User: How can a binder grip a site where a small nonpolar patch lies among exposed loop backbone and charged side chains? My target is a bacterial 2Fe-2S ferredoxin-type domain-containing protein, and my design is an 82-residue minibinder.

Target: MPVLTVKTDKKNITVENGASIIDVCETEETSILFGCRDGACGACMIRVVENPQHLSTIEEHERDFLETMAAREDERLACQCKVLGDVTIEVSE

Starting binder: SREAYELLERLKILRKKAKKGELTLKDLEEIAEKIKKESKIGHRKLTLLINYFRKNPKNYEIAVHEIGNIIEYMEKLIKKNQ

Here is the predicted structure of the unmutated complex.
Amino acid sequence: MPVLTVKTDKKNITVENGASIIDVCETEETSILFGCRDGACGACMIRVVENPQHLSTIEEHERDFLETMAAREDERLACQCKVLGDVTIEVSE
Amino acid sequence: SREAYELLERLKILRKKAKKGELTLKDLEEIAEKIKKESKIGHRKLTLLINYFRKNPKNYEIAVHEIGNIIEYMEKLIKKNQ
Repeated sequence: MPVLTVKTDKKNITVENGASIIDVCETEETSILFGCRDGACGACMIRVVENPQHLSTIEEHERDFLETMAAREDERLACQCKVLGDVTIEVSE
Repeated sequence: SREAYELLERLKILRKKAKKGELTLKDLEEIAEKIKKESKIGHRKLTLLINYFRKNPKNYEIAVHEIGNIIEYMEKLIKKNQ
């Protein structure tokens, strides 16, 4: 089972394969903030520290929004991510 | 800190301005400079909102929601430091 590491909170969370980060954070207390939940805001912006390939593929809607906000190359919208393998994230600074 | 409480009050004022359709980029840029010393995460969230608002002026609904998210973050930060 994949381990989602949230560096900001110093937490290692074992999750089911394909679990959405938003669902994981409903049961595990983290510093990740969720606003609109549909990829139309930047509240859940995270930086992928290790293994970005272990998050679900960036879809066109998420990519377009990230570009609109001038997001960094290593940033994703957590509300749009599913965990497919061990991955390390943190709340963007 | 006193600065953090002042920033929180200013954010609440800006949220009201956004609800009235009166928020400006200048408003956001001014508070972004002040928040930087208090919170890197808060500063990042404001920077992202500024980038969005520059390309989508008058989208006050998103601004209201994002400012609300930043307020919630700052309240949690102040609470943890007490």

Model: It has to cover the nonpolar surface while finding partners for the polar groups it takes out of water. Every structure and outcome here is computed, and none rests on a binding measurement. Each candidate is compared with the template, the best design so far. Residues belong to the binder unless I assign them to the target.

User: What does Y52Q do?

Model: Tyr52, in helix 3, rests against the target's Phe65, Thr68 and Met69. The substitution is strongly disfavored by the calculation. No reliable pose emerges, probably because glutamine cannot cover this largely nonpolar patch as a ring does.

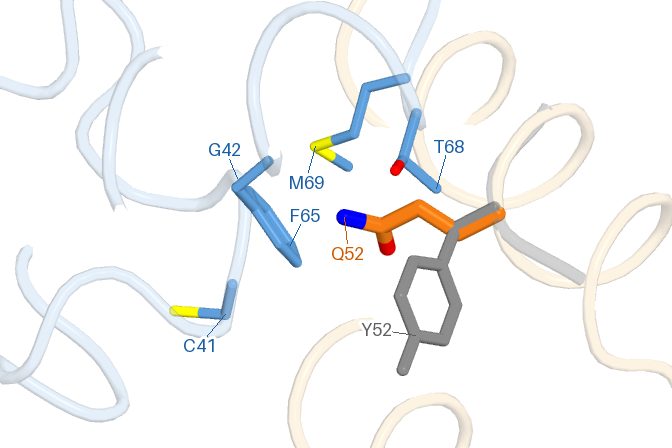
Y52Q overlaid on the template's pose, with the old side chain gray, the new one orange and target residues, including Phe65, Thr68 and Met69, blue. The close-ups each come from a single predicted structure, whose polar contacts are dashed; only those that persist from model to model count as bonds in the text.

User: And L48W?

Model: Leu48, in helix 3, meets the target's Met45 and Met69. The modelled interface deteriorates sharply. The binder's placement becomes uncertain, suggesting that an indole is too bulky here.

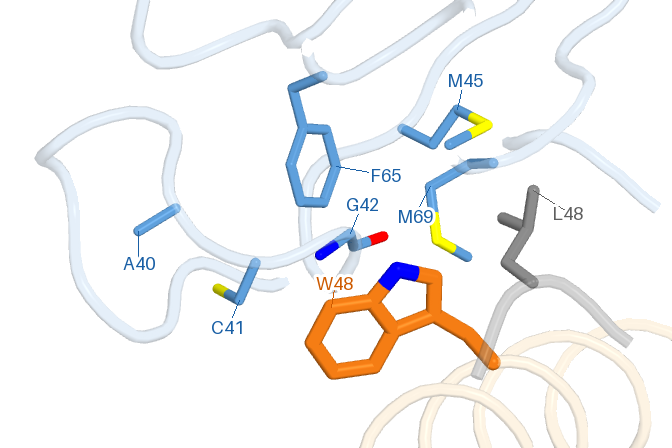
L48W beside target Met45, Phe65 and Met69.

User: What about N69Y?

Model: Asn69, in helix 4, touches the target's Leu33 and Ala43. Tyrosine is predicted to be beneficial, and this candidate becomes the template. The ring lies against target Gly35, Cys41 and Ala43, and plausibly covers the loop more fully. Elsewhere, Lys55 gains a hydrogen bond to the target's Glu67 backbone, while Glu66 stops packing against target Gly42.

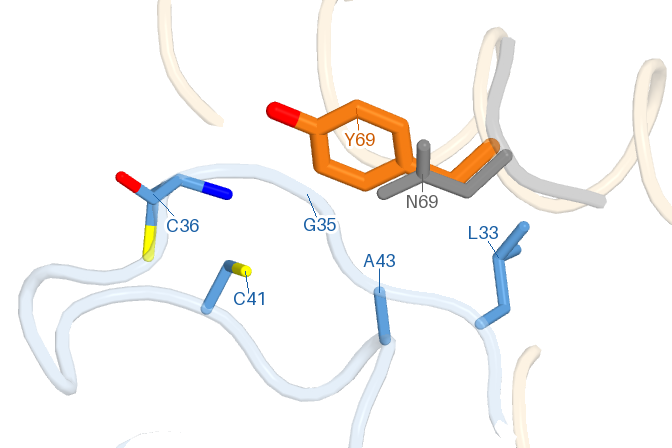
N69Y beside target Leu33, Gly35, Cys41 and Ala43.

User: How do N59D and I62V fare together?

Model: Neither Asn59, in a loop, nor Ile62, in helix 4, keeps steady contact with the target. The modelled interface improves, and both substitutions are carried forward. The new residues make no lasting contact either, so the interface offers no explanation and neither can take sole credit.

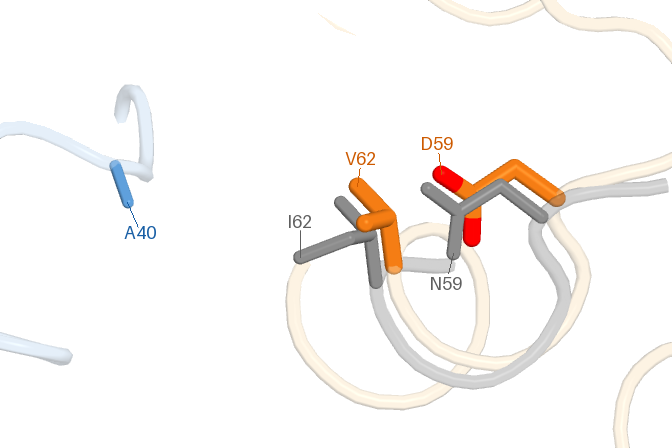
N59D and I62V, shown with target Ala40.

User: What happens with E66F?

Model: Glu66, in helix 4, touches target Cys41 and hydrogen-bonds to the backbone of target Gly42. The modelled interaction gets much weaker. Phenylalanine contacts both residues but lacks the hydrogen bond, and Lys40 and Ile41 lose their hold on the target's C-terminal end. Added nonpolar surface seems a poor exchange for the carboxylate.

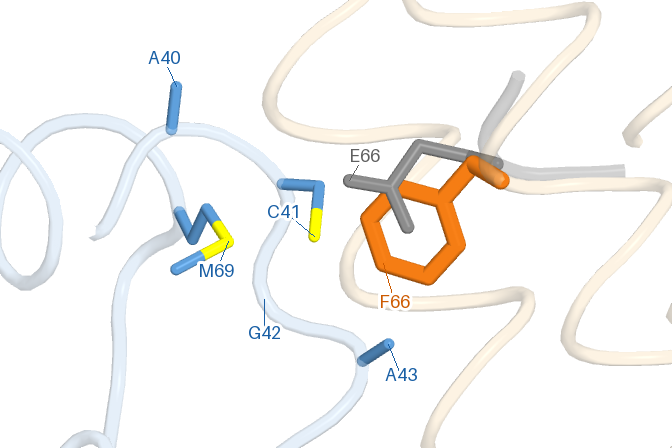
E66F beside target Cys41 and Gly42.

User: And R44K?

Model: Arg44, in helix 3, forms a salt bridge with target Glu75 and lies against the target's Ser92, Glu93 and like-charged Arg72. Lysine is predicted to be highly deleterious. It yields no dependable pose despite keeping the charge, so arginine's broad, flat guanidinium group probably matters.

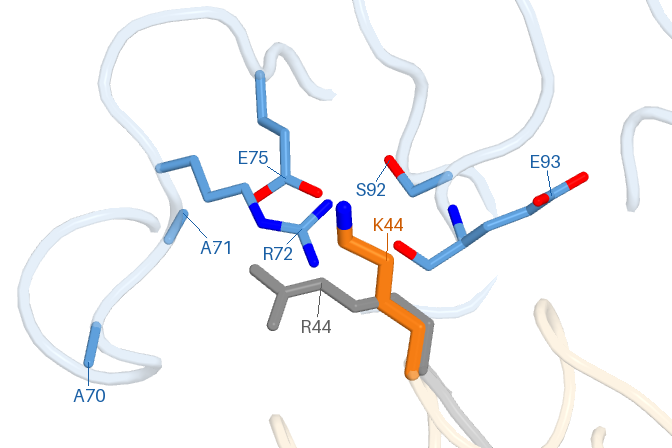
R44K overlaid on the template's pose, near target Arg72, Glu75, Ser92 and Glu93.

User: What does T47E do?

Model: Thr47, in helix 3, has no consistent partner on the target. The substitution is favored by the calculation and joins the template. Glu47 only grazes target Arg72, and Ile41 loses contact with target Glu93. The acid may ease repulsion between Arg44 and the target's Arg72.

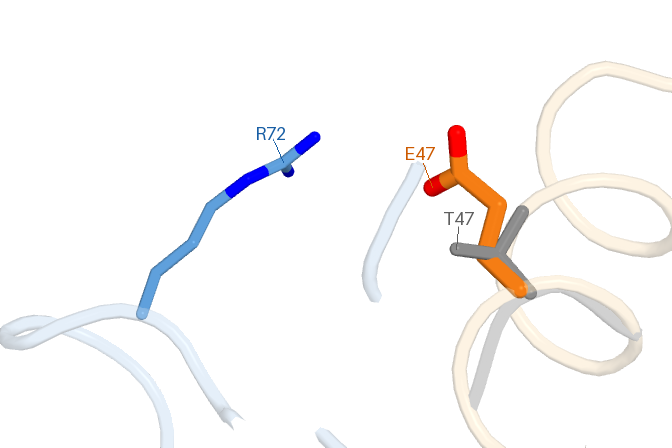
T47E beside target Arg72.

User: How about E66V?

Model: Glu66 meets the target at Cys41 and the Gly42 backbone. With valine, the modelled interface deteriorates greatly. The binder shifts, bringing Val66 against target Leu33. Arg44 and Lys45 gain hydrogen bonds to target Ser92, but Lys40, Ile41 and Arg44 each lose packing. Glutamate may help keep the helices in register.

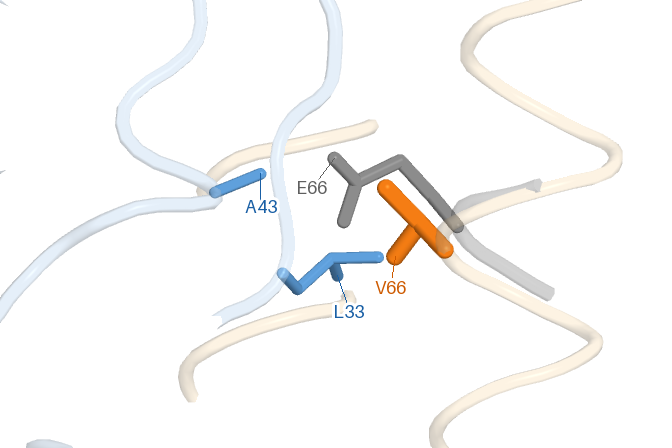
E66V near target Leu33 and Ala43, with the template overlaid on the new pose.

User: What if K55I is combined with E72K?

Model: Lys55, in helix 3, bonds to the target's Glu67 backbone and touches its Thr68; Glu72, in helix 4, leans on target Leu33. The pair is heavily disfavored by the calculation. Ile55 loses the bond and merely brushes target Thr68, while Lys72 still reaches target Leu33. The lost bond, the charge reversal or both could be responsible.

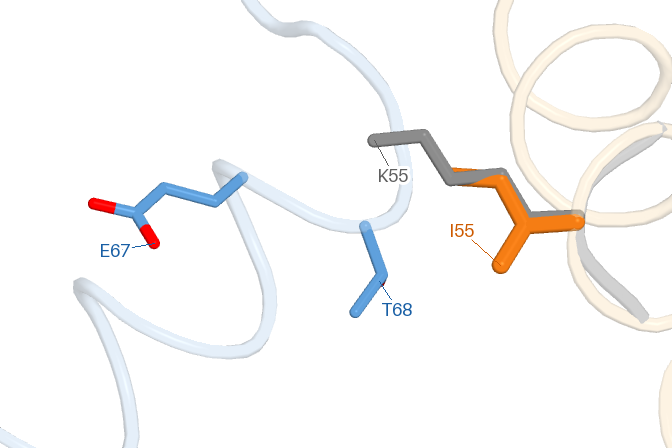
K55I beside target Glu67 and Thr68.

User: And E66K?

Model: This reverses the charge of Glu66, next to target Cys41 and Gly42. It is predicted to be severely deleterious. The binder finds no convincing placement, consistent with this loop preferring an acidic neighbor.

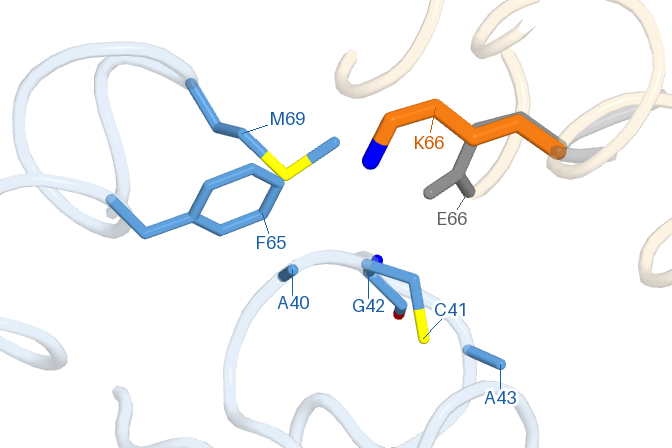
E66K overlaid on the template's pose, near target Cys41, Gly42 and Ala43.

User: What comes of Y69A?

Model: In the current template, Tyr69 covers the target's Gly35, Cys41 and Ala43 and hydrogen-bonds to its Cys36 backbone. The modelled interaction gets weaker. Alanine scarcely reaches target Leu33 and Ala43, and Lys55 loses its backbone bond. His65 and Glu66 pick up loop contacts, apparently without making up for the ring.

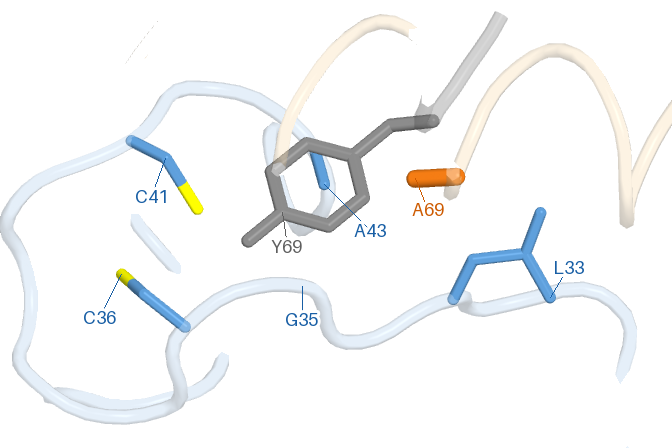
Y69A beside target Gly35, Cys36, Cys41 and Ala43.

User: How does E72L fare?

Model: Glu72 sits against target Leu33. Leucine is strongly disfavored by the calculation. No trustworthy pose results, which that nonpolar contact does not explain; the acid's charge or solvation may matter.

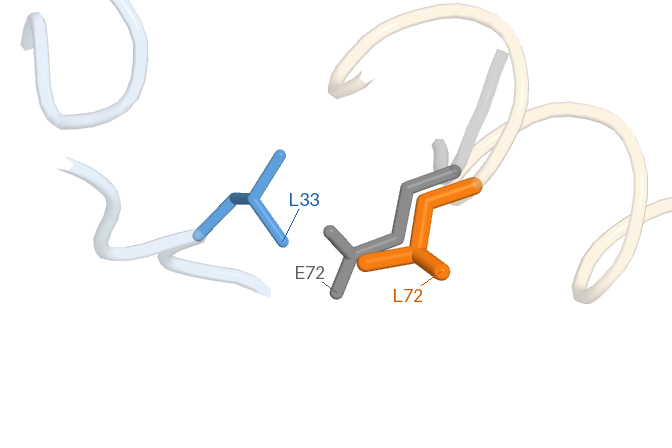
E72L overlaid on the template's pose, near target Leu33.

User: And K55N?

Model: Lys55 engages the target's Glu67 backbone and Thr68. The substitution is predicted to be neutral, and the template keeps lysine. Asparagine bonds to the backbone of target Thr68, so one hydrogen bond seems to stand in for another.

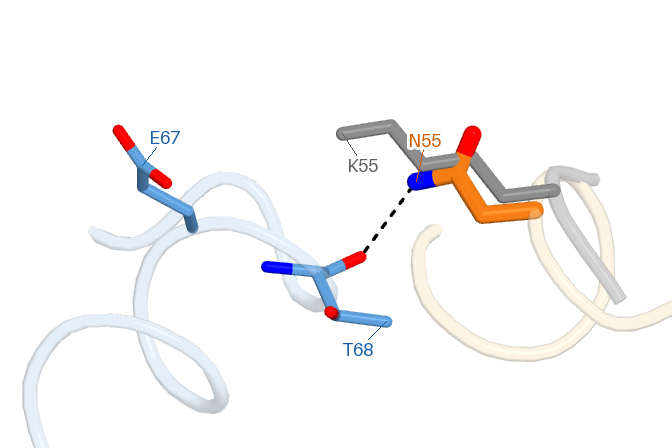
K55N beside target Glu67 and Thr68.

User: What about N56Y?

Model: Asn56, in a loop, lightly brushes target Thr68. The modelled interface deteriorates markedly. Tyrosine adds no local contact, while Lys40, Ile41 and Tyr52 lose packing with target Glu93, Val91 and Met69, respectively. The binder's Gly42 and Tyr73 gain bonds to target Glu93, so the cost may come from a wider rearrangement.

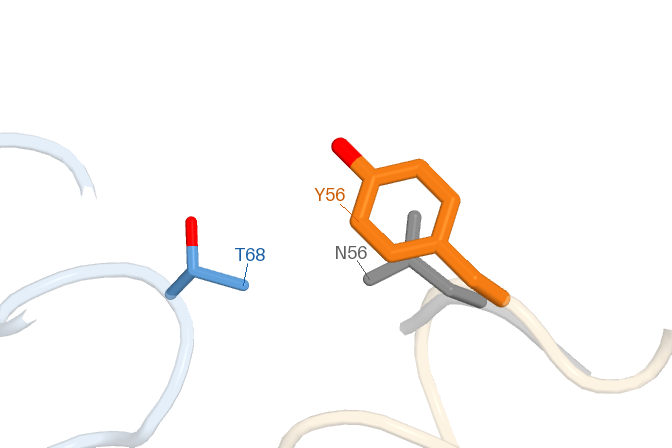
N56Y beside target Thr68.

User: What does E66D do?

Model: It shortens Glu66, which touches target Cys41 and bonds to target Gly42. The modelled interaction is about unchanged, and the template stays. Aspartate lacks that bond and only skims target Cys41 and Met69, with some packing reshuffled elsewhere. Negative charge may therefore count for more than the particular hydrogen bond.

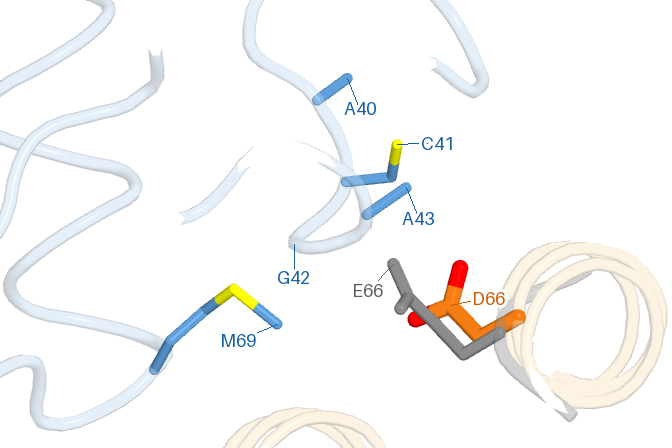
E66D beside target Cys41, Gly42 and Met69.

User: And K45Q?

Model: Lys45, in helix 3, donates a hydrogen bond to the target's Ala43 backbone. Glutamine is predicted to be very deleterious. The pose becomes unreliable, perhaps because a shorter, neutral donor cannot hold that carbonyl as well.

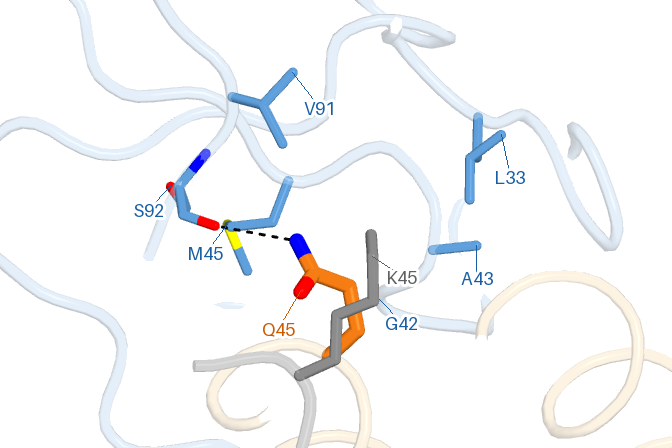
K45Q beside target Gly42, Ala43 and Met45.

User: How about E66A?

Model: This trims Glu66, the partner of target Cys41 and Gly42, to a methyl group. The calculation disfavors it by a wide margin. No well-defined pose remains, and again the missing carboxylate is the likely cause.

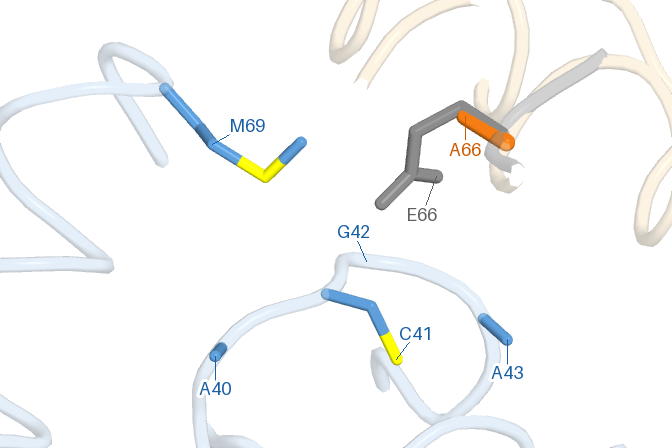
E66A overlaid on the template's pose, near target Cys41 and Gly42.

User: What happens when Y52Q accompanies K55G?

Model: Tyr52 covers the target's Phe65, Thr68 and Met69, while Lys55 meets its Glu67 and Thr68. The modelled interaction gets far weaker. The binder cannot be placed with confidence, but Y52Q already has that effect alone in the starting design, so glycine's share is unclear.

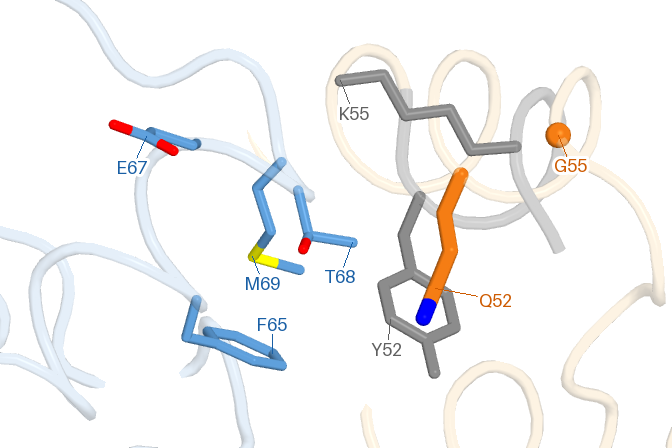
Y52Q and K55G overlaid on the template's pose, near target Phe65, Glu67, Thr68 and Met69.

User: Which candidate ranks highest overall?

Model: The one carrying T47E, N59D, I62V and N69Y. It is strongly favored over the start, and its interface is confidently predicted.

Its sequence: SREAYELLERLKILRKKAKKGELTLKDLEEIAEKIKKESKIGHRKLELLINYFRKNPKDYEVAVHEIGYIIEYMEKLIKKNQ

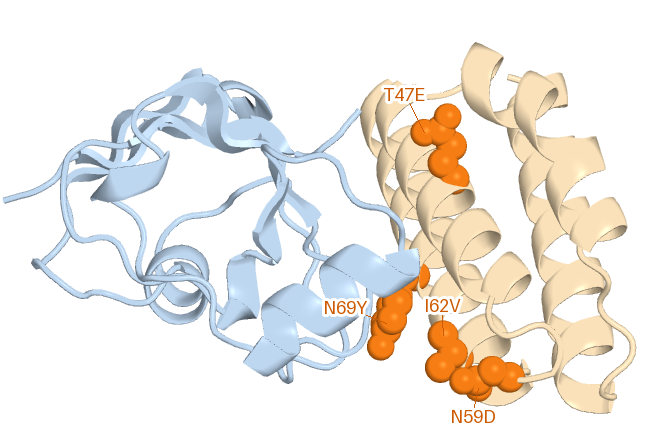
The whole complex, with the target pale blue, the binder pale orange and the side chains from T47E, N59D, I62V and N69Y as orange spheres.

User: So what does this target want from a binder?

Model: On helix 3, the predictions favor Leu48 and an aromatic Tyr52 over the target's methionines and Phe65. Around them they favor Arg44 for the salt bridge with target Glu75, Lys45 for the target's Ala43 backbone, a hydrogen-bond donor such as lysine or asparagine at 55, and glutamate at 47 near target Arg72.

On helix 4, they favor Tyr69 along the target's cysteine-bearing loop, either acid at 66, and glutamate at 72. Asp59 and Val62 are favored as a pair, for unclear reasons. The predictions argue against bulky rings at 48 or 56, removing the rings at 52 or 69, giving up the acids at 66 or 72, and even seemingly mild exchanges such as R44K and K45Q.